# How does a minibinder sit on a DUF3299 protein?

The starting design is a helical minibinder of 72 residues, modelled against a DUF3299 domain-containing protein from Sphingomonas sp. KC8. All structures and outcomes here are computed predictions, and real binding may differ.

Starting design: MEEVYEMLRELKKKFPEFSYANLLMEFILDSFIERLKKDGKEEEEIEEKAKKRLSSYFRGAESARRERERRQ

Target: MAACAILPILTPAPVFAHDEDIFAPVPENGLSWEVLMSSDAIEWTDEATGTQHLRPAYSAEVVAQRGKKVTVAGFMMATTEAAEQDHFLLFASPPDCLFHMTVGPTRFIEVRMDKPIALRTGAITITGHLELVDQPKGGVFYRISDGHTVGTH

Predicted starting complex, target first:
């Protein structure tokens, strides 16, 4: 039995959190996903009913943005079959499927646009008013209202 | 529509490892159904389309589970 120096095992960066997550670029004077992802999700299951509960624990940095006009770049995911969308999800990383993405309520924003836009596969930049949902349904923490695109010509 | 939501409950039970994806799918399904209602679609058509969407989710979850198992 050889005595050896015990080094802490350096875990490689999580594969999907570091190597597979391509984030949309932060627009000038925009709100970054680093900030949005600084909040936590608190989960628990009601053992009497089996119901899973999820509530936000918003960071101070995120709370400071509540109700303000923000600019965020991200990737669209449609919620309907329509060619143009006025209600969609905006993800920090490209959504290829729900199961390959590092999924969590701080990694997407529900967007409600002023006017419908065509689906786009590349990053888009949206400006609108940031809402923090206090009692989320479906795990939606962040919402942008009165959304419009920026710099898309 | 009772059958669609029963199907959703069964999917969430079958794939507990995708808890966040399940929650998001529930939100997407609700949005999809509400839009079809707003567009004046009949309940039978809405139910059929919703079931197709859930079937696609089921196949995606199964494929993702299989992929995870292959990487281990």
């Amino acid at each position: 039995m050889a005595a050896c120096a015990i080094l802490p095992i350096l875990t490689p960066a999580p594969v999907f959190a570091h190597d597979e997550d391509i984030f949309a670029p932060v627009p000038e004077n925009g709100l970054s996903w680093e900030v949005l992802m600084s909040s936590d999700a608190i989960e628990w299951t009601d053992e009497a009913t089996g119901t899973q509960h999820l509530r936000p624990a918003y960071s101070a940095e995120v709370v400071a943005q509540r109700g303000k006009k923000v600019t965020v770049a991200g990737f669209m995911m449609a919620t309907t079959e329509a060619a143009e969308q006025d209600h969609f999800l905006l993800f920090a990383s490209p959504p290829d499927c729900l199961f390959h993405m590092t999924v969590g309520p701080t990694r997407f924003i529900e967007v409600r646009m002023d006017k419908p836009i065509a689906l786009r596969t590349g990053a888009i930049t949206i400006t609108g008013h940031l809402e923090l949902v206090d009692q989320p349904k479906g795990g939606v923490f962040y919402r942008i209202s009165d959304g419009h695109t920026v710099g898309t010509h | 529509m009772e059958e669609v939501y029963e199907m959703l409950r069964e999917l969430k039970k079958k794939f507990p490892e995708f808890s966040y994806a399940n929650l998001l799918m529930e939100f997407i399904l609700d949005s999809f159904i509400e839009r079809l209602k707003k567009d004046g679609k009949e309940e039978e058509e809405i139910e059929e389309k919703a079931k197709k969407r859930l079937s696609s989710y089921f196949r995606g979850a199964e494929s993702a589970r299989r992929e995870r198992e292959r990487r281990q």

Helix 2 of the binder lies across the target's strands and loops, with Tyr20 and Leu23 on target Leu54, and Leu24, Phe27 and Ile28 around target Leu89. Helix 3 rests against the target loop carrying Leu98 and Phe99, and binder Lys49 forms a salt bridge with target Glu81. Each design mutates the best binder so far, the incumbent.

## The Phe99 loop and the central strands

What does F18E do in the loop before helix 2? It comes out level with the starting design, which remains the incumbent. Binder Phe18 leans on target Phe99, and glutamate keeps that contact, so an aromatic ring seems unnecessary here.

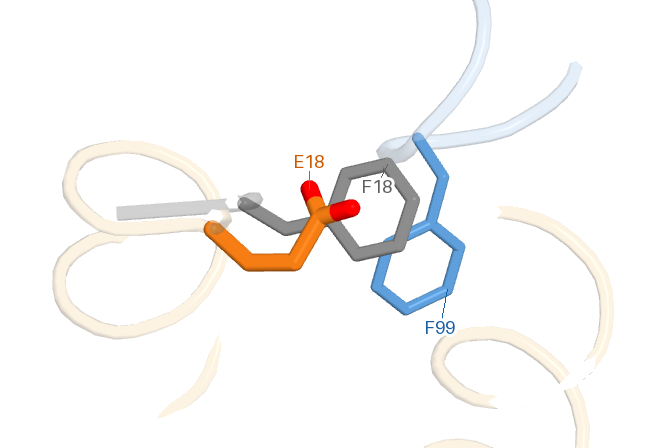
F18E beside target Phe99, with the old side chain in gray, the new one in orange and the target in blue. Throughout, dashed lines are the polar contacts of just the one model drawn; some don't hold up in repeat predictions, and the text doesn't count them.

How does a glutamate fare within helix 2, as L24E? This design falls far behind in the prediction. Binder Leu24 nestles among target Leu89, Phe91, Leu98 and Phe108, whereas the mutant cannot be placed reliably. Burying a charge among these hydrophobic residues is the likely cost.

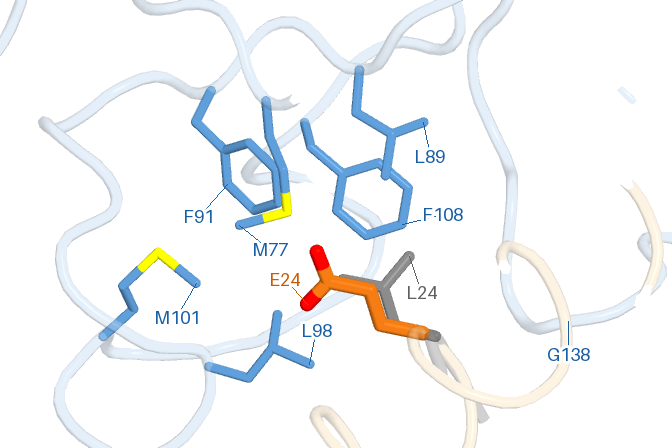
L24E laid onto the earlier design's pose, among target residues including Leu89, Phe91, Leu98 and Phe108.

What about E67Y, late in helix 3? The prediction is a tie. Binder Glu67 has no stable partner, and tyrosine only grazes target His18. Elsewhere, binder Ile28 gains target Met77, while Phe18 and Ala21 lose target Phe99 and binder Leu24 loses target Leu98.

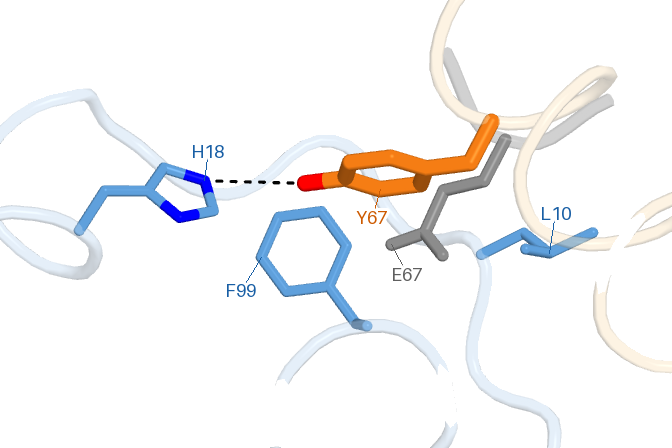
E67Y with target Leu10, His18 and Phe99, the old binder laid onto the new pose.

Where do A21G, L24A and A64K lead together? The design comes out behind, with no dependable placement. In the incumbent, Ala21 and Ala64 touch target Phe99 and binder Leu24 fills the hydrophobic patch. Shrinking the leucine may leave a hollow, and glycine may loosen the helix, but their effects cannot be separated from the lysine's.

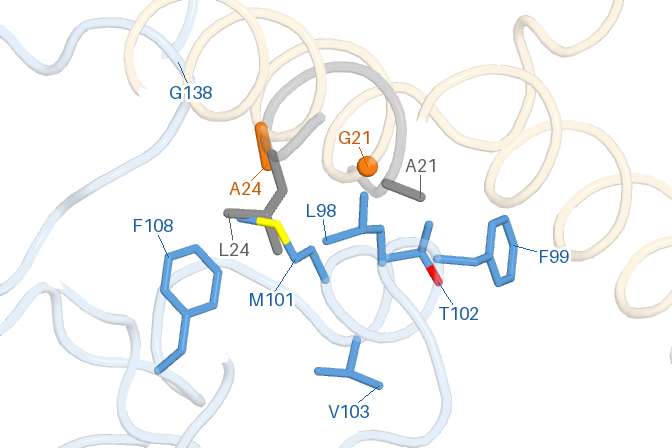
L24A and A21G, with target residues including Leu98, Phe99, Val103 and Phe108.

How does L24F, a hydrophobic swap, compare? It trails the incumbent in the prediction. Leucine's seat among target Leu89, Phe91, Leu98 and Phe108 gives way to an uncertain binding mode. Shape probably matters as well as hydrophobicity, since a rigid ring needs different space from a branched chain.

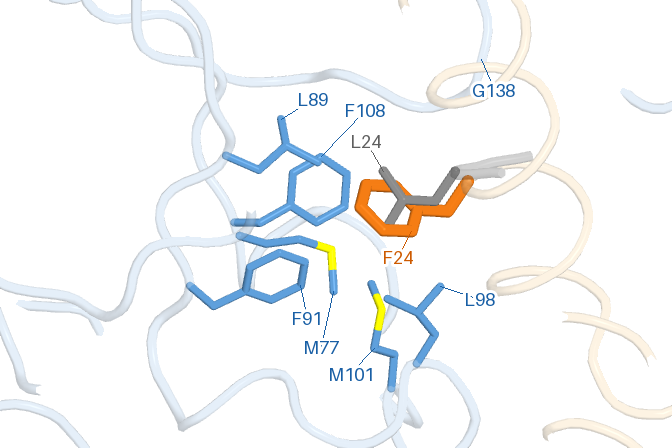
L24F among target residues including Met77, Leu89, Phe91 and Phe108.

And if L24F comes with F32G and R35K, farther along helix 2? The design lands far behind, again without a trustworthy pose. The incumbent's Phe32 and Arg35 touch target Glu81 and Thr80, respectively. Glycine may weaken a helix already troubled at position 24, though this design cannot establish that.

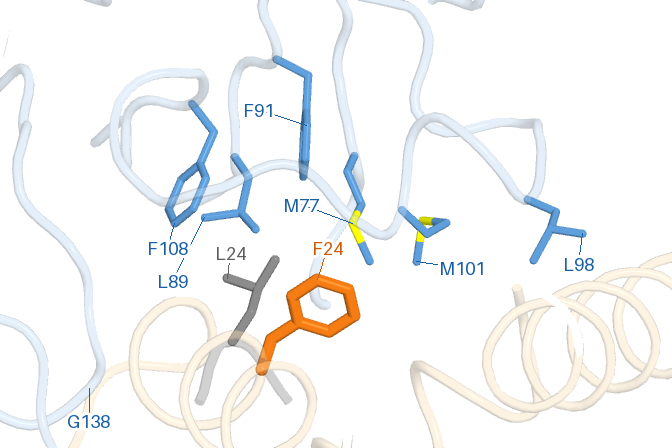
L24F in the combined design, with target residues including Leu89, Phe91 and Leu98.

## The rim of the interface

What happens with F32N, which exchanges a ring for an amide? It draws level and is not kept. The phenylalanine lies against target Glu81, while asparagine hydrogen-bonds to the backbone of target Thr79. This polar loop appears to accept either arrangement.

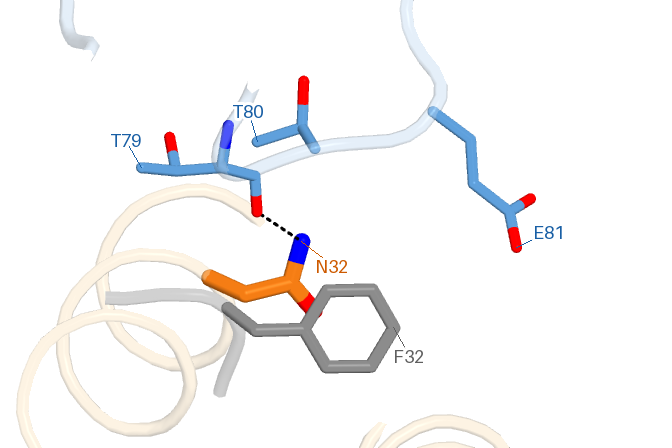
F32N beside target Thr79, Thr80 and Glu81.

Does S19K, at the start of helix 2, change anything? The prediction hardly moves. Binder Ser19 only brushes target Glu43 and Gln52, and lysine reaches that glutamate to form a salt bridge, while binder Phe32 loses target Glu81. Charge pairs compete with water, which may limit the reward.

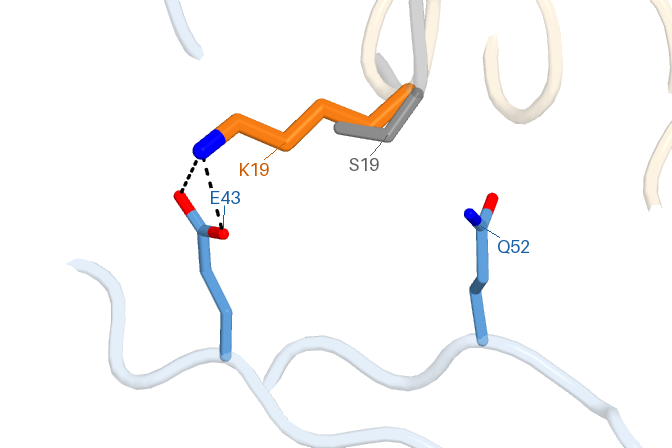
S19K with target Glu43 and Gln52.

What follows from A61Q in helix 3? It comes out about even. Alanine touches target Phe99, but glutamine finds no lasting partner and the binder shifts. Its Ala21 gains target Met101 and Thr102, and its Leu23 gains target Gln52. These may offset binder Phe18 and Ala21 leaving target Phe99, and binder Leu24 leaving target Leu98.

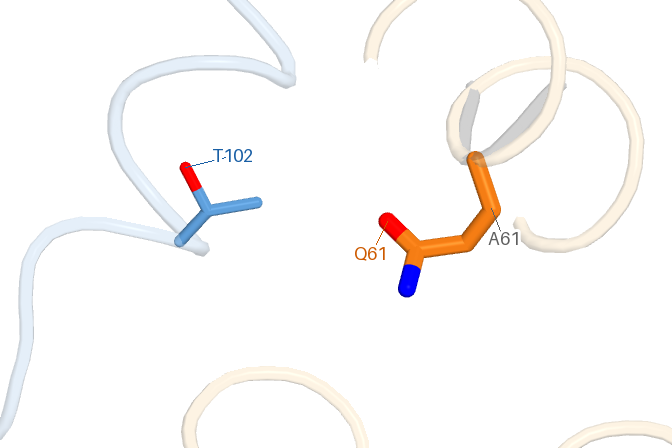
A61Q near target Thr102, the old binder laid onto the new pose.

How does helix 2 take L23M? The design is neither ahead nor behind. Methionine preserves leucine's contact with target Leu54 and extends to target Gly138, while binder Tyr57 loses target Leu98. Either hydrophobic chain seems adequate.

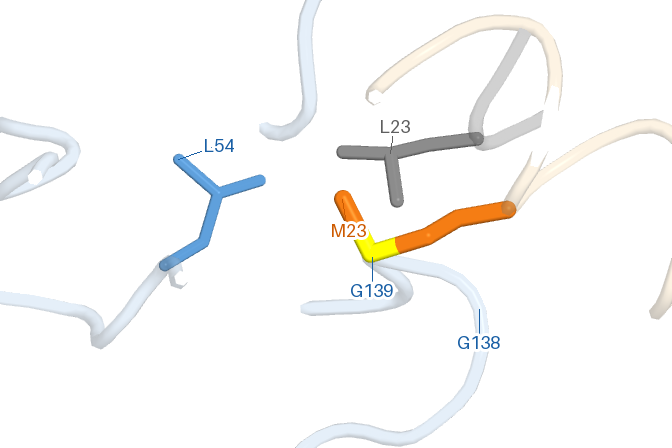
L23M with target Leu54, Gly138 and Gly139.

What does R35K do alone? It ties, so the starting design is still the incumbent. Lysine retains arginine's charge and its contact with target Thr80. Binder Arg53 adds a hydrogen bond to the backbone of target Thr79, without evident benefit.

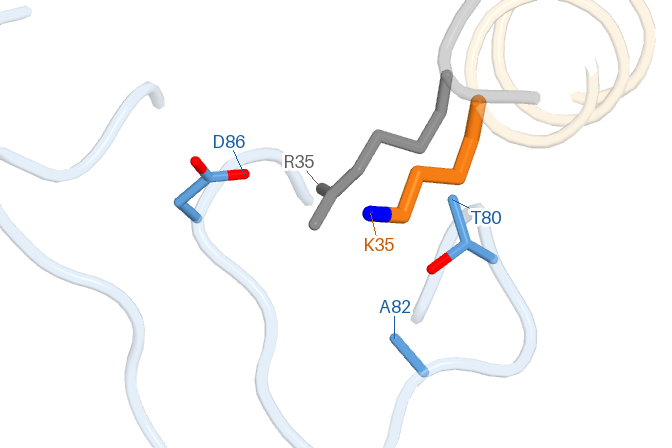
R35K with target Thr80, Ala82 and Asp86.

## The Gln52 strand and helix 3

Back at the start of helix 2, what of S19M? It comes out ahead in the prediction and becomes the incumbent. Where serine scarcely reaches, methionine lies along target Glu43, Gln52, His53 and Leu54, and binder Pro16 gains a backbone hydrogen bond to target Gln52. Lysine is long too, so the advantage probably lies in covering these strands more broadly.

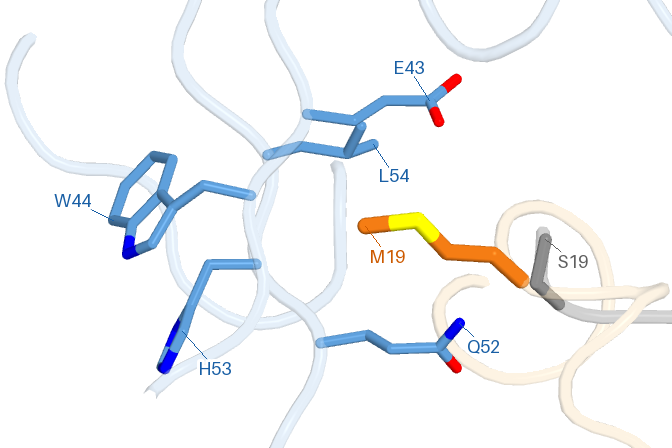
S19M with target Glu43, Trp44, Gln52, His53 and Leu54.

How do M19V, A61P and E67V fare together? They finish behind the new incumbent. Binder Val19 keeps target Glu43 and Gln52 but gives up His53 and Leu54, and binder Tyr20 loses a hydrogen bond to target Glu43. Binder positions 18, 21 and 61 leave target Phe99, although binder Val67 reaches it and target Val15. Shorter reach at 19 and a proline within helix 3 are both plausible causes.

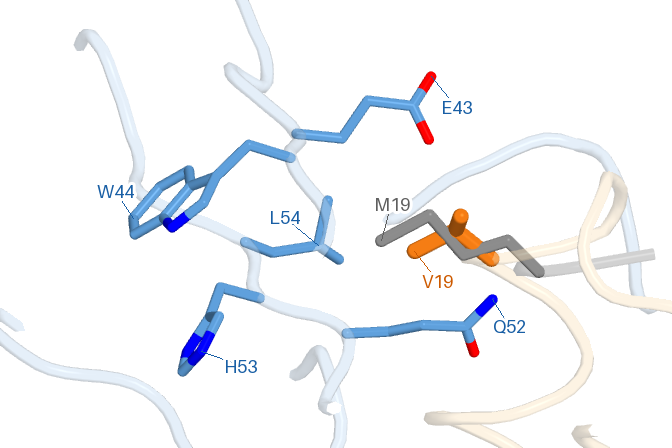
M19V with target Glu43, Trp44, Gln52, His53 and Leu54.

What does R71F bring to the tip of helix 3? The prediction stays level. Neither arginine nor phenylalanine holds a steady contact with the target, so the ring apparently has nothing to work with.

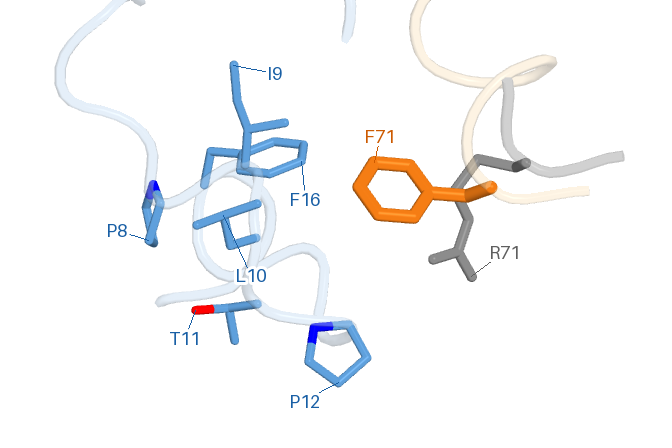
R71F with target residues including Pro8, Ile9, Leu10 and Phe16.

And E67W, one turn earlier? Another tie leaves the incumbent in place. Unlike glutamate, tryptophan rests on target Val15, and binder Ala21 gains target Met101. As with tyrosine here, reaching the target's N-terminal stretch seems to count for little.

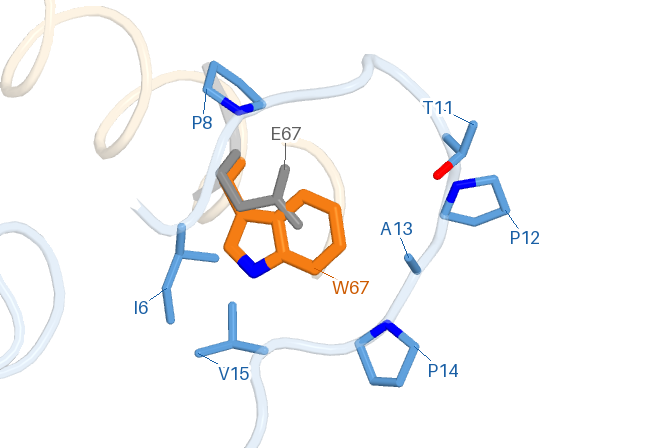
E67W with target residues including Pro12, Ala13, Pro14 and Val15.

What if L23R in helix 2 joins R53L and Y57F in helix 3? The design slips behind in the prediction. Binder Arg23 keeps target Leu54 and Gly138, adds Gly139 and hydrogen-bonds to the backbone of target Gln52. However, binder Pro16 loses its bond to that glutamine, Met19 leaves target His53, and binder Tyr20 no longer lies against target Glu43. Binder Leu53 drops a faint contact with the target's Thr80 loop, and binder Phe57 keeps target Phe99 but loses Leu98. Arginine may disturb its neighbours, but no single mutation can be blamed.

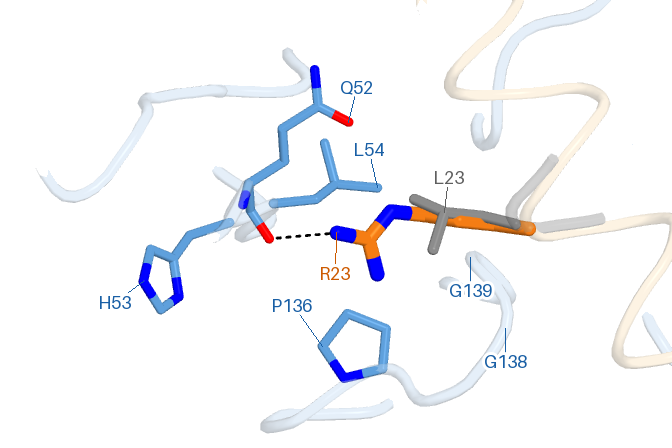
L23R with target residues including Gln52, Leu54, Gly138 and Gly139.

## His87 and the loops around the strands

How does S31L play out in helix 2? It moves ahead in the prediction and joins Met19 in the incumbent. Serine only skims target Thr79 and His87, while leucine settles against both. It probably fills spare room, and leucine also suits a helix better than serine does.

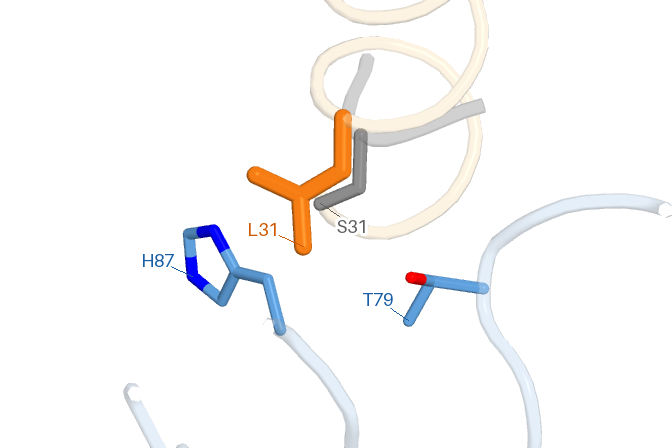
S31L with target Thr79 and His87.

What comes of combining A21S, R35K and Y57F? This design comes out ahead, and all three mutations are kept. Binder Ser21 retains alanine's contacts with target Leu98 and Phe99 and adds a hydrogen bond to that leucine's backbone. Binder Lys35 stays on target Thr80 but lacks the salt bridge to target Asp86 that arginine makes in the preceding incumbent. Binder Phe57 touches target Leu98 and Phe99, where tyrosine by now touches only the latter. Binder Leu24, Ile28 and Ala64 also gain target Val103, Leu98 and His100, respectively. The serine's bond is an appealing explanation, especially as R35K alone ties on the starting design, but its contribution is not isolated.

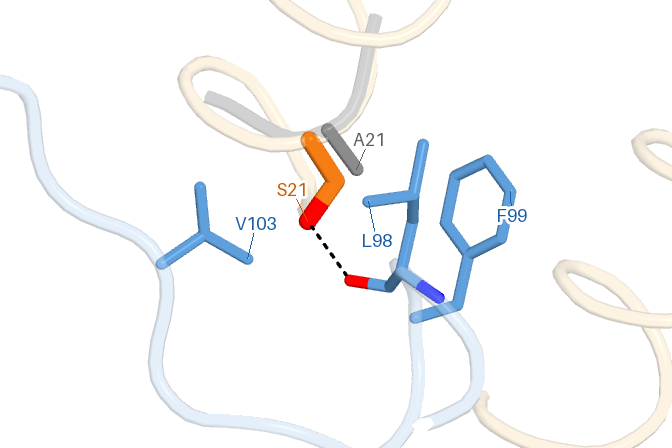
A21S with target Leu98, Phe99 and Val103.

## The whole interface

This last design is the best overall. It carries S19M, A21S, S31L, R35K and Y57F, comes out far ahead of the start, and has a confidently predicted interface.

Final design: MEEVYEMLRELKKKFPEFMYSNLLMEFILDLFIEKLKKDGKEEEEIEEKAKKRLSSFFRGAESARRERERRQ

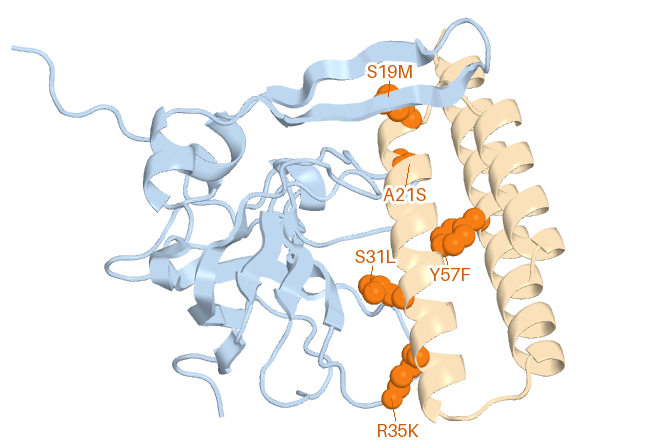
The final complex, with the target in pale blue, the binder in pale orange and side chains that differ from the start as orange spheres.

What, then, does this target want? The predictions favor a hydrophobic face on helix 2, with Leu24 in the patch formed by target Leu89, Phe91, Leu98 and Phe108, flanked by binder Tyr20, Leu23, Phe27 and Ile28. They favor extending that face with methionine at 19, along the target's Gln52 strand, and leucine at 31, against target Thr79 and His87.

Around target Leu98 and Phe99, the favored binder combines a small hydrogen-bonding Ser21, aromatic Phe57, and alanines at 61 and 64. Its Lys35 and Lys49 meet the polar loop at target Thr80 and Glu81.

The predictions give little reward for added polar contacts at the rim or aromatic rings near the tip of helix 3. They weigh most clearly against glutamate or phenylalanine at binder position 24. Helical glycine or proline, alanine at 24, valine at 19 and arginine at 23 also merit caution, although the evidence against them comes only from combined mutations.